User: The target is a DUF3515 domain-containing protein from Frankiaceae, possibly just one domain of it. Where does this 63-residue minibinder sit on it?

Target sequence: MAIIGAPAPAGADRASCEALTAALPDSLGDGLDRREVEPPAPTTAAFGSDPVVLTCGASGVAATYRPDSTLSEVDQVAWFTEDVGSQVRYSTPTRTPQVVLTLPADRQAFEVLVALAPAVRAHTRSTTA

Starting binder: SPSVTVHFHFEDGDTLLAVTLTVDNPRIGDEYEEVVVLDGIPYRIYYYVDKRGLIEVYDVERL

The two are predicted to dock like this:
Amino acid sequence: MAIIGAPAPAGADRASCEALTAALPDSLGDGLDRREVEPPAPTTAAFGSDPVVLTCGASGVAATYRPDSTLSEVDQVAWFTEDVGSQVRYSTPTRTPQVVLTLPADRQAFEVLVALAPAVRAHTRSTTA
Amino acid sequence: SPSVTVHFHFEDGDTLLAVTLTVDNPRIGDEYEEVVVLDGIPYRIYYYVDKRGLIEVYDVERL
């Protein structure tokens, strides 16, 4: 799968993102088998044919995010949600490095977020004290 | 058992209030209401599990 604009974090954030993507499961559920990314991007993972795409190390939080924005928490990972046409974007504005995930709008997010939670917990940290 | 939680903010006058709501084993379309007391004031929060399997708050009623 061709990926344009993969994040390029530096230092410890790069190492964390590489570990995160390496820890992702081979599948996020039915029809979401992991697929190769072109060019190779150790901060990016893709799943399925109507793809679910995960990126790690994005700089800056979503422009619409506010400290009082609604967050959805699944297995101790809190996500900010944005509708983007036929897709939904999930991001972790209160964790570093930041994870950004895009899903087709007609897919149940909960099961995908459950599948991702172990890797995200292990390789990102909460920035809220 | 997996659960989903929502961290939700709303305004009452000049006060910004925060509430956390949790659903265990969420099922799409299930509806809930809960009374919470924030700063001594009771509110009824109406929410459901949306098509994403996440919590949507659709009304807040000051009691």

Reply: The site includes a target strand from Leu71 to Val74, the preceding loop around Asp68, and a helix bearing Phe110. The binder's first strand pairs with that strand, Thr5 and His7 making backbone hydrogen bonds to target Glu73 and Leu71. Binder Pro2, Val4, Pro26 and Leu54 gather around target Phe110. All structures and binding effects here come from computation rather than experiment.

User: What do the binder replacements V4I and T15D do?

Reply: This variant ranks higher and becomes the parent sequence, the base for further changes. Ile4, in the first strand, keeps valine's contact with target Phe110 and also reaches target Ser72. The extra carbon may fill space there, although Asp15, which has no lasting target contact, could also contribute.

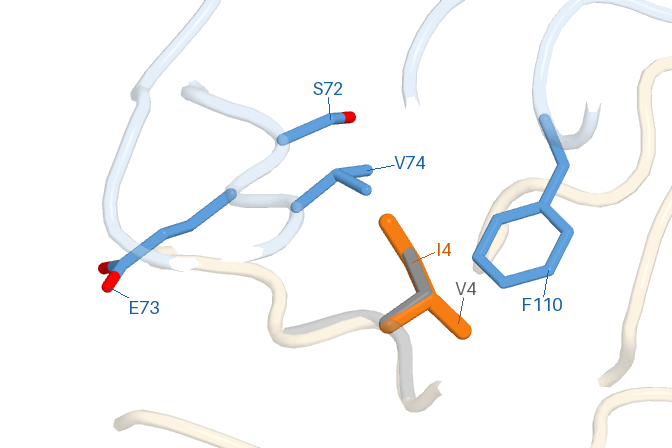
V4I beside target Ser72, Glu73, Val74 and Phe110, with the old side chain gray, the new one orange and target residues blue. Dashes in these pictures mark polar contacts in a single prediction; a bond that most other predictions lack is treated as absent in the text.

User: What about P2R, P26F and V35E?

Reply: The modelled interface improves, and all three join the parent sequence. Loop residues Arg2 and Phe26 lie against target Phe110 as the prolines did, and Arg2 adds a salt bridge to target Glu111. Glu35 stays off the interface. The charge pairing may outweigh some lost packing at binder Ile4, Ile28 and Leu54, but no replacement is tested alone.

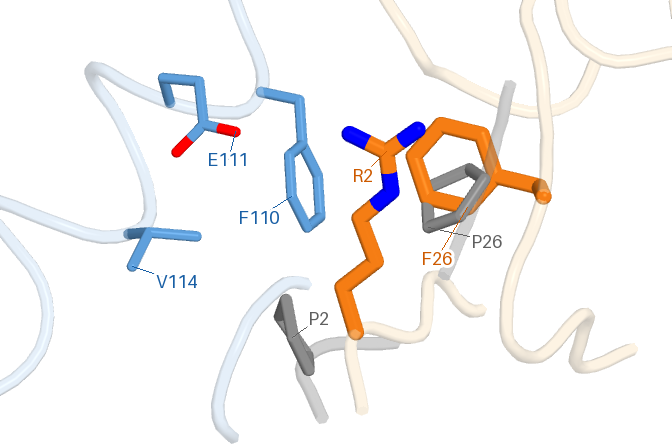
P2R and P26F with target Phe110, Glu111 and Val114.

User: How do S3V, T5Y and K51N fare?

Reply: They rank far lower. Tyr5 retains threonine's contacts with target Glu73, and positions 3 and 51 remain peripheral. However, the binder shifts, losing Phe26's packing and Arg52's backbone bond with target Phe110, along with Leu16's contact with target Asp68. A bulkier first strand may be hard to seat.

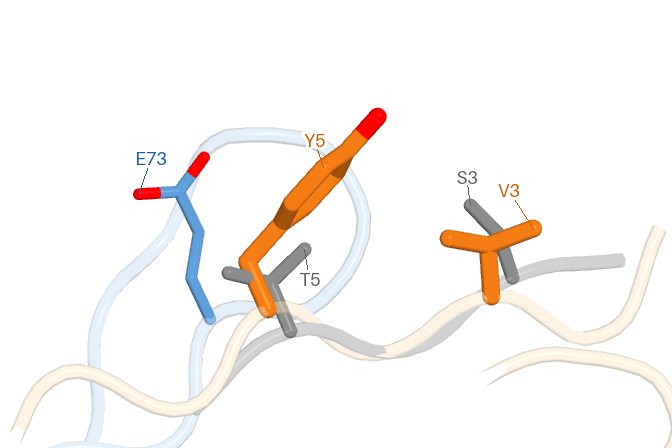
T5Y and S3V near target Glu73.

User: And L16E, A18P and N25D?

Reply: These are expected to reduce affinity sharply, and the binder cannot be placed reliably. Leu16 rests on target Asp68 in the parent sequence, so glutamate could bring charge repulsion. Positions 18 and 25 have no stable target contacts there, but proline lacks a backbone NH and may disrupt the second strand.

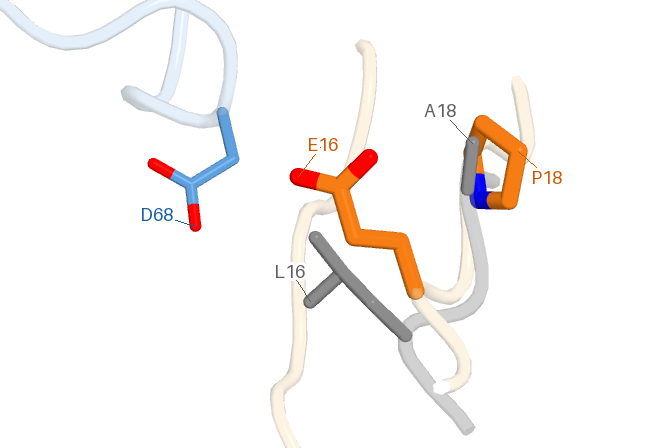
L16E and A18P overlaid on the parent sequence's pose, near target Asp68.

User: What happens with F26W and G53Y?

Reply: The modelled interface deteriorates badly. Trp26 still meets target Phe110, while Tyr53 contacts target Gln108, Ala109 and Phe110, where glycine hardly reached. Yet binder Arg52 trades its backbone bonds to target Ala109 and Phe110 for other contacts, and Arg2 loses its salt bridge. The added bulk may pry the Arg52 loop off the helix.

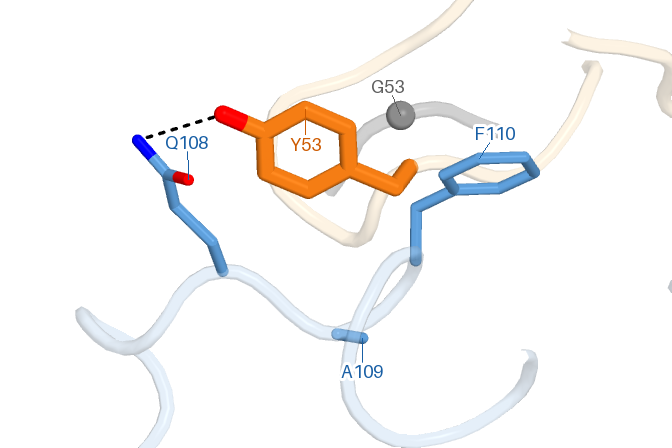
G53Y against target Gln108, Ala109 and Phe110.

User: What do R2K, S3K and R52L give?

Reply: A variant that ranks much lower, with no dependable binding position. It alters both Arg2, the partner of target Glu111, and Arg52, whose backbone bonds to the target helix, while Ser3 only grazes the target. Lysine keeps the charge and leucine could make the same backbone bonds, so the cause is unclear.

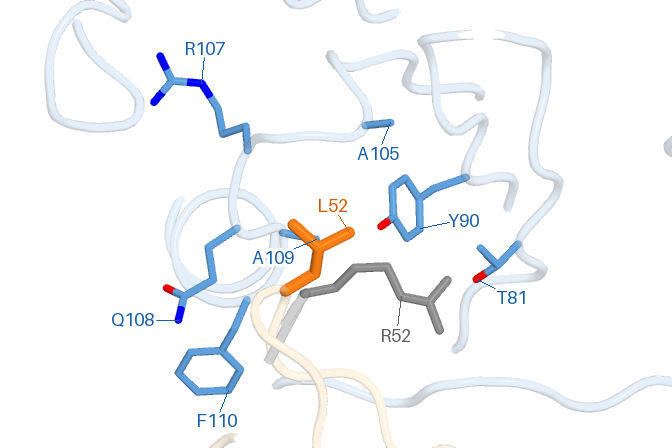
R52L overlaid on the parent sequence's pose, with target residues including Tyr90, Ala109 and Phe110.

User: How about F8E and H9E?

Reply: Predicted affinity falls steeply, and the placement becomes uncertain. In the parent sequence, Phe8 lies against target Thr70 and His9 hydrogen-bonds to the backbone of target Asp68. Two carboxylates probably sacrifice those interactions and repel the aspartate.

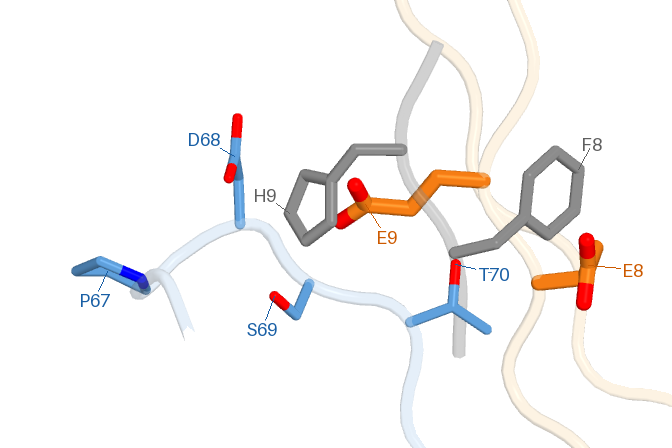
H9E and F8E beside target Pro67, Asp68, Ser69 and Thr70.

User: What comes of V6L, L17H and V36K?

Reply: The variant ranks higher and is the new parent sequence. Val6 only brushed target Thr70, whereas the longer leucine settles against it. That plausibly helps, even as binder Leu16 loosens from target Asp68. Strand positions 17 and 36 make no persistent target contact before or after, but indirect effects remain possible.

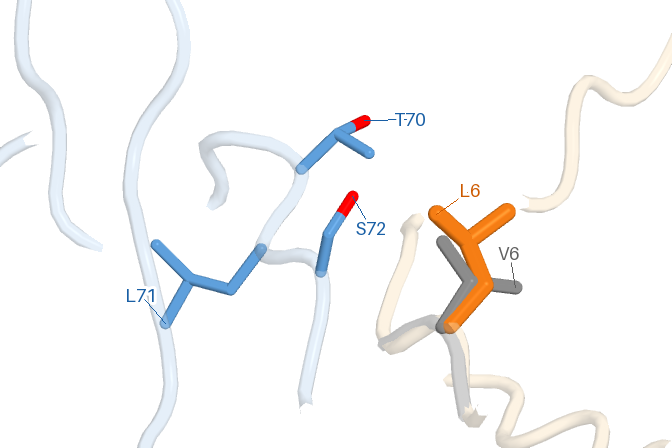
V6L with target Thr70, Leu71 and Ser72.

User: And L6M, F8H and F26Y?

Reply: Together they are expected to reduce affinity greatly. Met6 and Tyr26 preserve packing with target Thr70 and Phe110 respectively, while His8 exchanges phenylalanine's packing on that threonine for a hydrogen bond. Lost hydrophobic surface may matter, though the contacts hardly explain so large a drop.

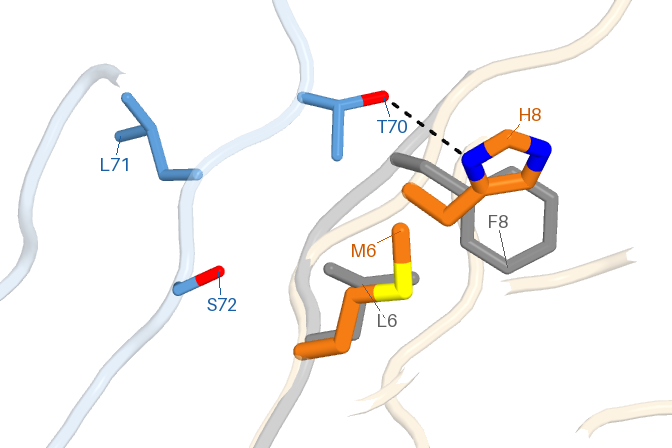
L6M and F8H near target Thr70, Leu71 and Ser72.

User: Where do F8V, H9F and L54F rank?

Reply: Far lower, with no trustworthy arrangement of the complex. Val8 offers target Thr70 less surface, and Phe9 cannot make histidine's side-chain hydrogen bond to target Asp68. Leu54, in the fifth strand, fits against target Ser72 and Tyr90 in the parent sequence, where a rigid ring might be crowded.

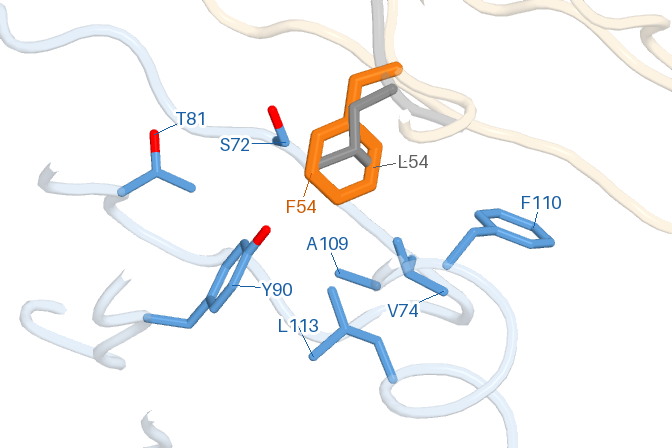
L54F among target residues including Ser72, Tyr90 and Phe110.

User: What is the effect of L16A and K51A?

Reply: The modelled interface deteriorates severely, leaving the binder's position unresolved. In the parent sequence, Leu16 and Lys51 merely skim target Asp68 and Gln108, so direct contacts do not account for this. These side chains may support the binder's own structure.

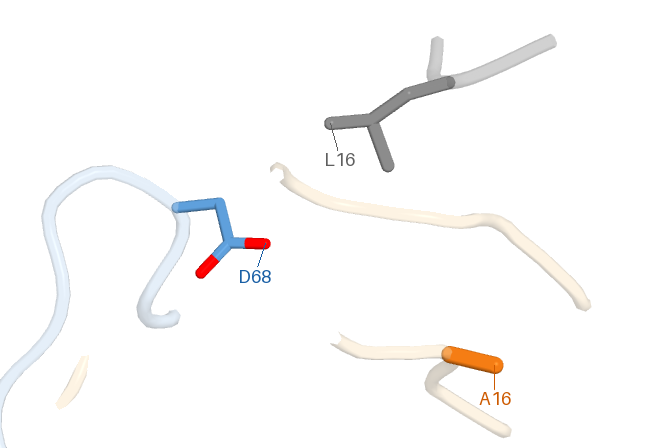
L16A overlaid on the parent sequence's pose, beside target Asp68.

User: How does a variant with S3Q, I4G and R52Y do?

Reply: It ranks much lower and has no reliable docked position. Glycine removes the side chain that meets target Phe110 and may loosen the first strand. Tyr52 could also disturb the loop bonded to the target helix, and a role for peripheral Gln3 cannot be excluded.

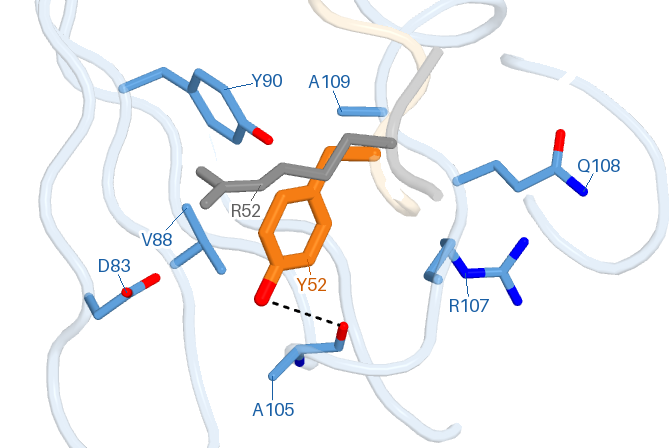
R52Y with target residues including Asp83, Tyr90, Gln108 and Ala109.

User: What about F8L, H9F and I28L?

Reply: A large reduction in affinity is expected. Leu8 still contacts target Thr70, and position 28 remains at the fringe of target Gln108. Phe9 leans on target Asp68 but loses histidine's hydrogen bond to its backbone, suggesting that a ring alone is insufficient beside this polar loop.

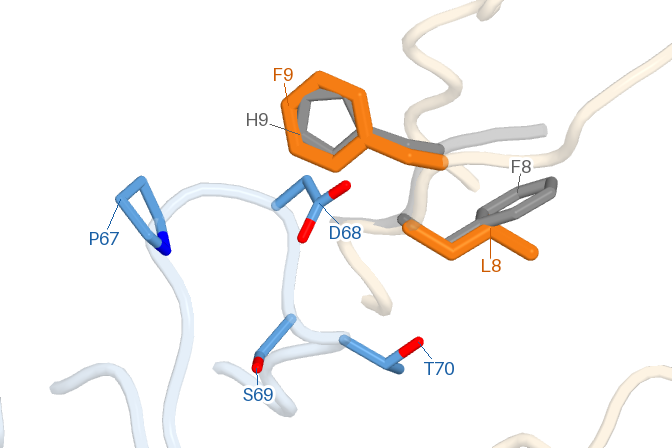
H9F and F8L beside target Pro67, Asp68, Ser69 and Thr70.

User: And F26I with I28Y?

Reply: That pair ranks far lower, and no convincing binding mode emerges. In the parent sequence, Phe26 meets target Phe110 while Ile28 scarcely reaches target Gln108. A beta-branched residue at 26 and a ring at 28 might reshape this binder loop.

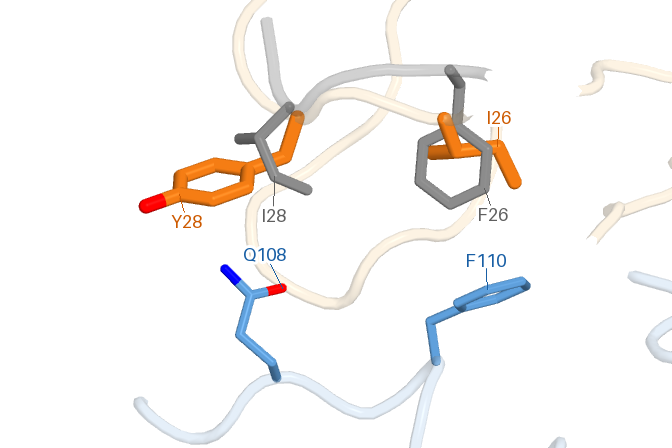
F26I and I28Y near target Gln108 and Phe110.

User: What follows from S3R, H7R and K51R?

Reply: The variant ranks lower. Arg7 keeps the backbone pairing with target Leu71 and swaps histidine's hydrogen bond to target Glu73 for a salt bridge, but stops packing against that leucine. Positions 3 and 51 stay marginal. The compact ring may suit this spot better than a flexible charged chain.

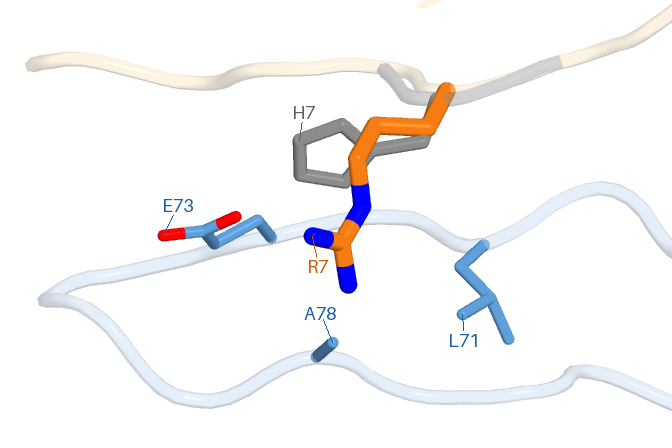
H7R with target Leu71, Glu73 and Ala78.

User: What if I4V and F26P restore those two starting residues?

Reply: The ranking is essentially unchanged, so the parent sequence stays. Both still contact target Phe110, and Val4 also meets target Val74. Binder Ile28 and Leu54 regain packing, while Thr5 loses some. This suggests Ile4 and Phe26 are not essential to the earlier gains, although opposing effects could cancel.

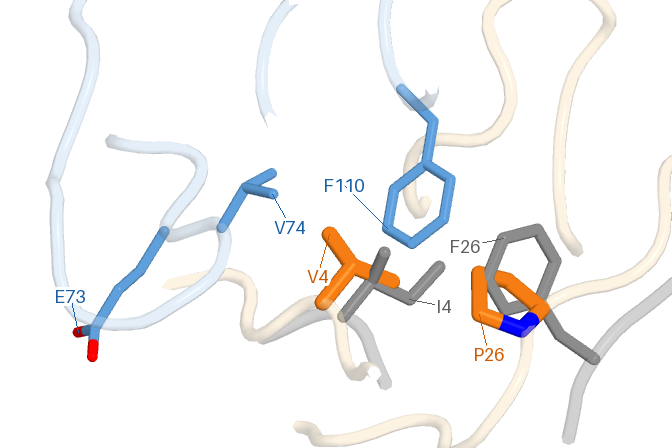
I4V and F26P beside target Glu73, Val74 and Phe110.

User: How do S3T, F26I and I28W compare?

Reply: They rank far below the parent sequence. Ile26 keeps the contact with target Phe110, and Thr3 and Trp28 make only glancing contact, like their predecessors. The contacts leave this unexplained, though isoleucine at 26 again accompanies an aromatic residue at 28.

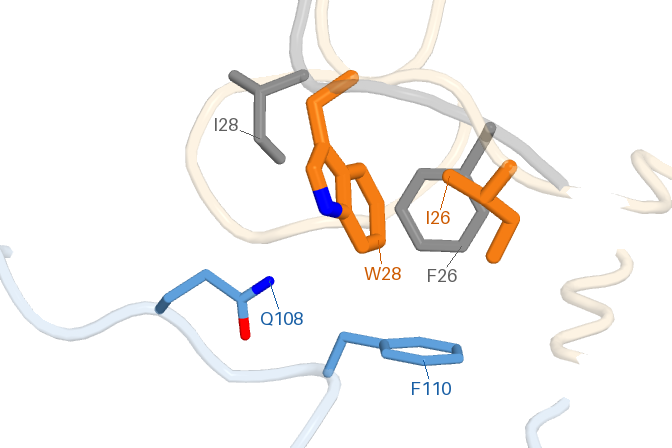
F26I and I28W near target Gln108 and Phe110.

User: Which design is best overall?

Reply: The parent sequence carrying P2R, V4I, V6L, T15D, L17H, P26F, V35E and V36K. It ranks far higher than the start, and its interface is predicted with confidence.

Its sequence: SRSITLHFHFEDGDDLHAVTLTVDNFRIGDEYEEEKVLDGIPYRIYYYVDKRGLIEVYDVERL

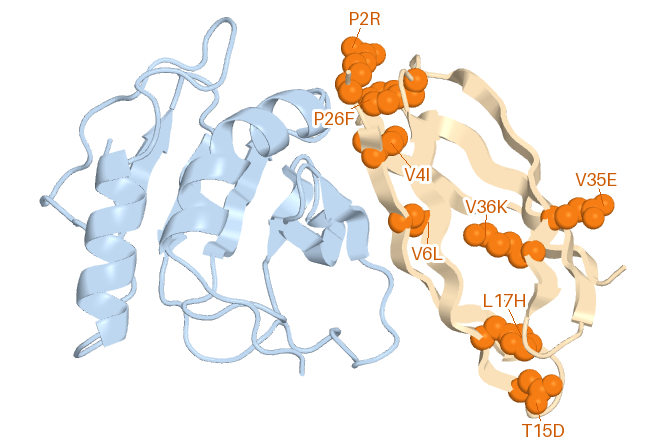
The whole final complex, with the target pale blue, the binder pale orange and side chains that differ from the start as orange spheres.

User: What does this target want from a binder?

Reply: The predictions favor a strand that pairs with target Leu71 and Glu73 through binder Thr5 and His7. Along it, they favor hydrophobic Leu6 and Phe8 against target Thr70, and His9 hydrogen-bonding to the backbone of target Asp68.

Target Phe110 is best met by nonpolar side chains at binder positions 4 and 26, where isoleucine with phenylalanine and valine with proline do about equally well. Binder Arg2 lies there too, though its salt bridge is not a steady feature of the final model. Binder Arg52 holds the target helix through its backbone, next to small Gly53, while Leu54 covers target Ser72 and Tyr90.

Since the replacements come in groups, the cautions are inferences. The predictions disfavor acidic residues near target Asp68, new proline or glycine in the binder's strands, large rings at binder positions 5, 28 and 52 to 54, and trimming Leu16 and Lys51 together. They favor preserving the backbone hydrogen bonds over adding contacts at their expense.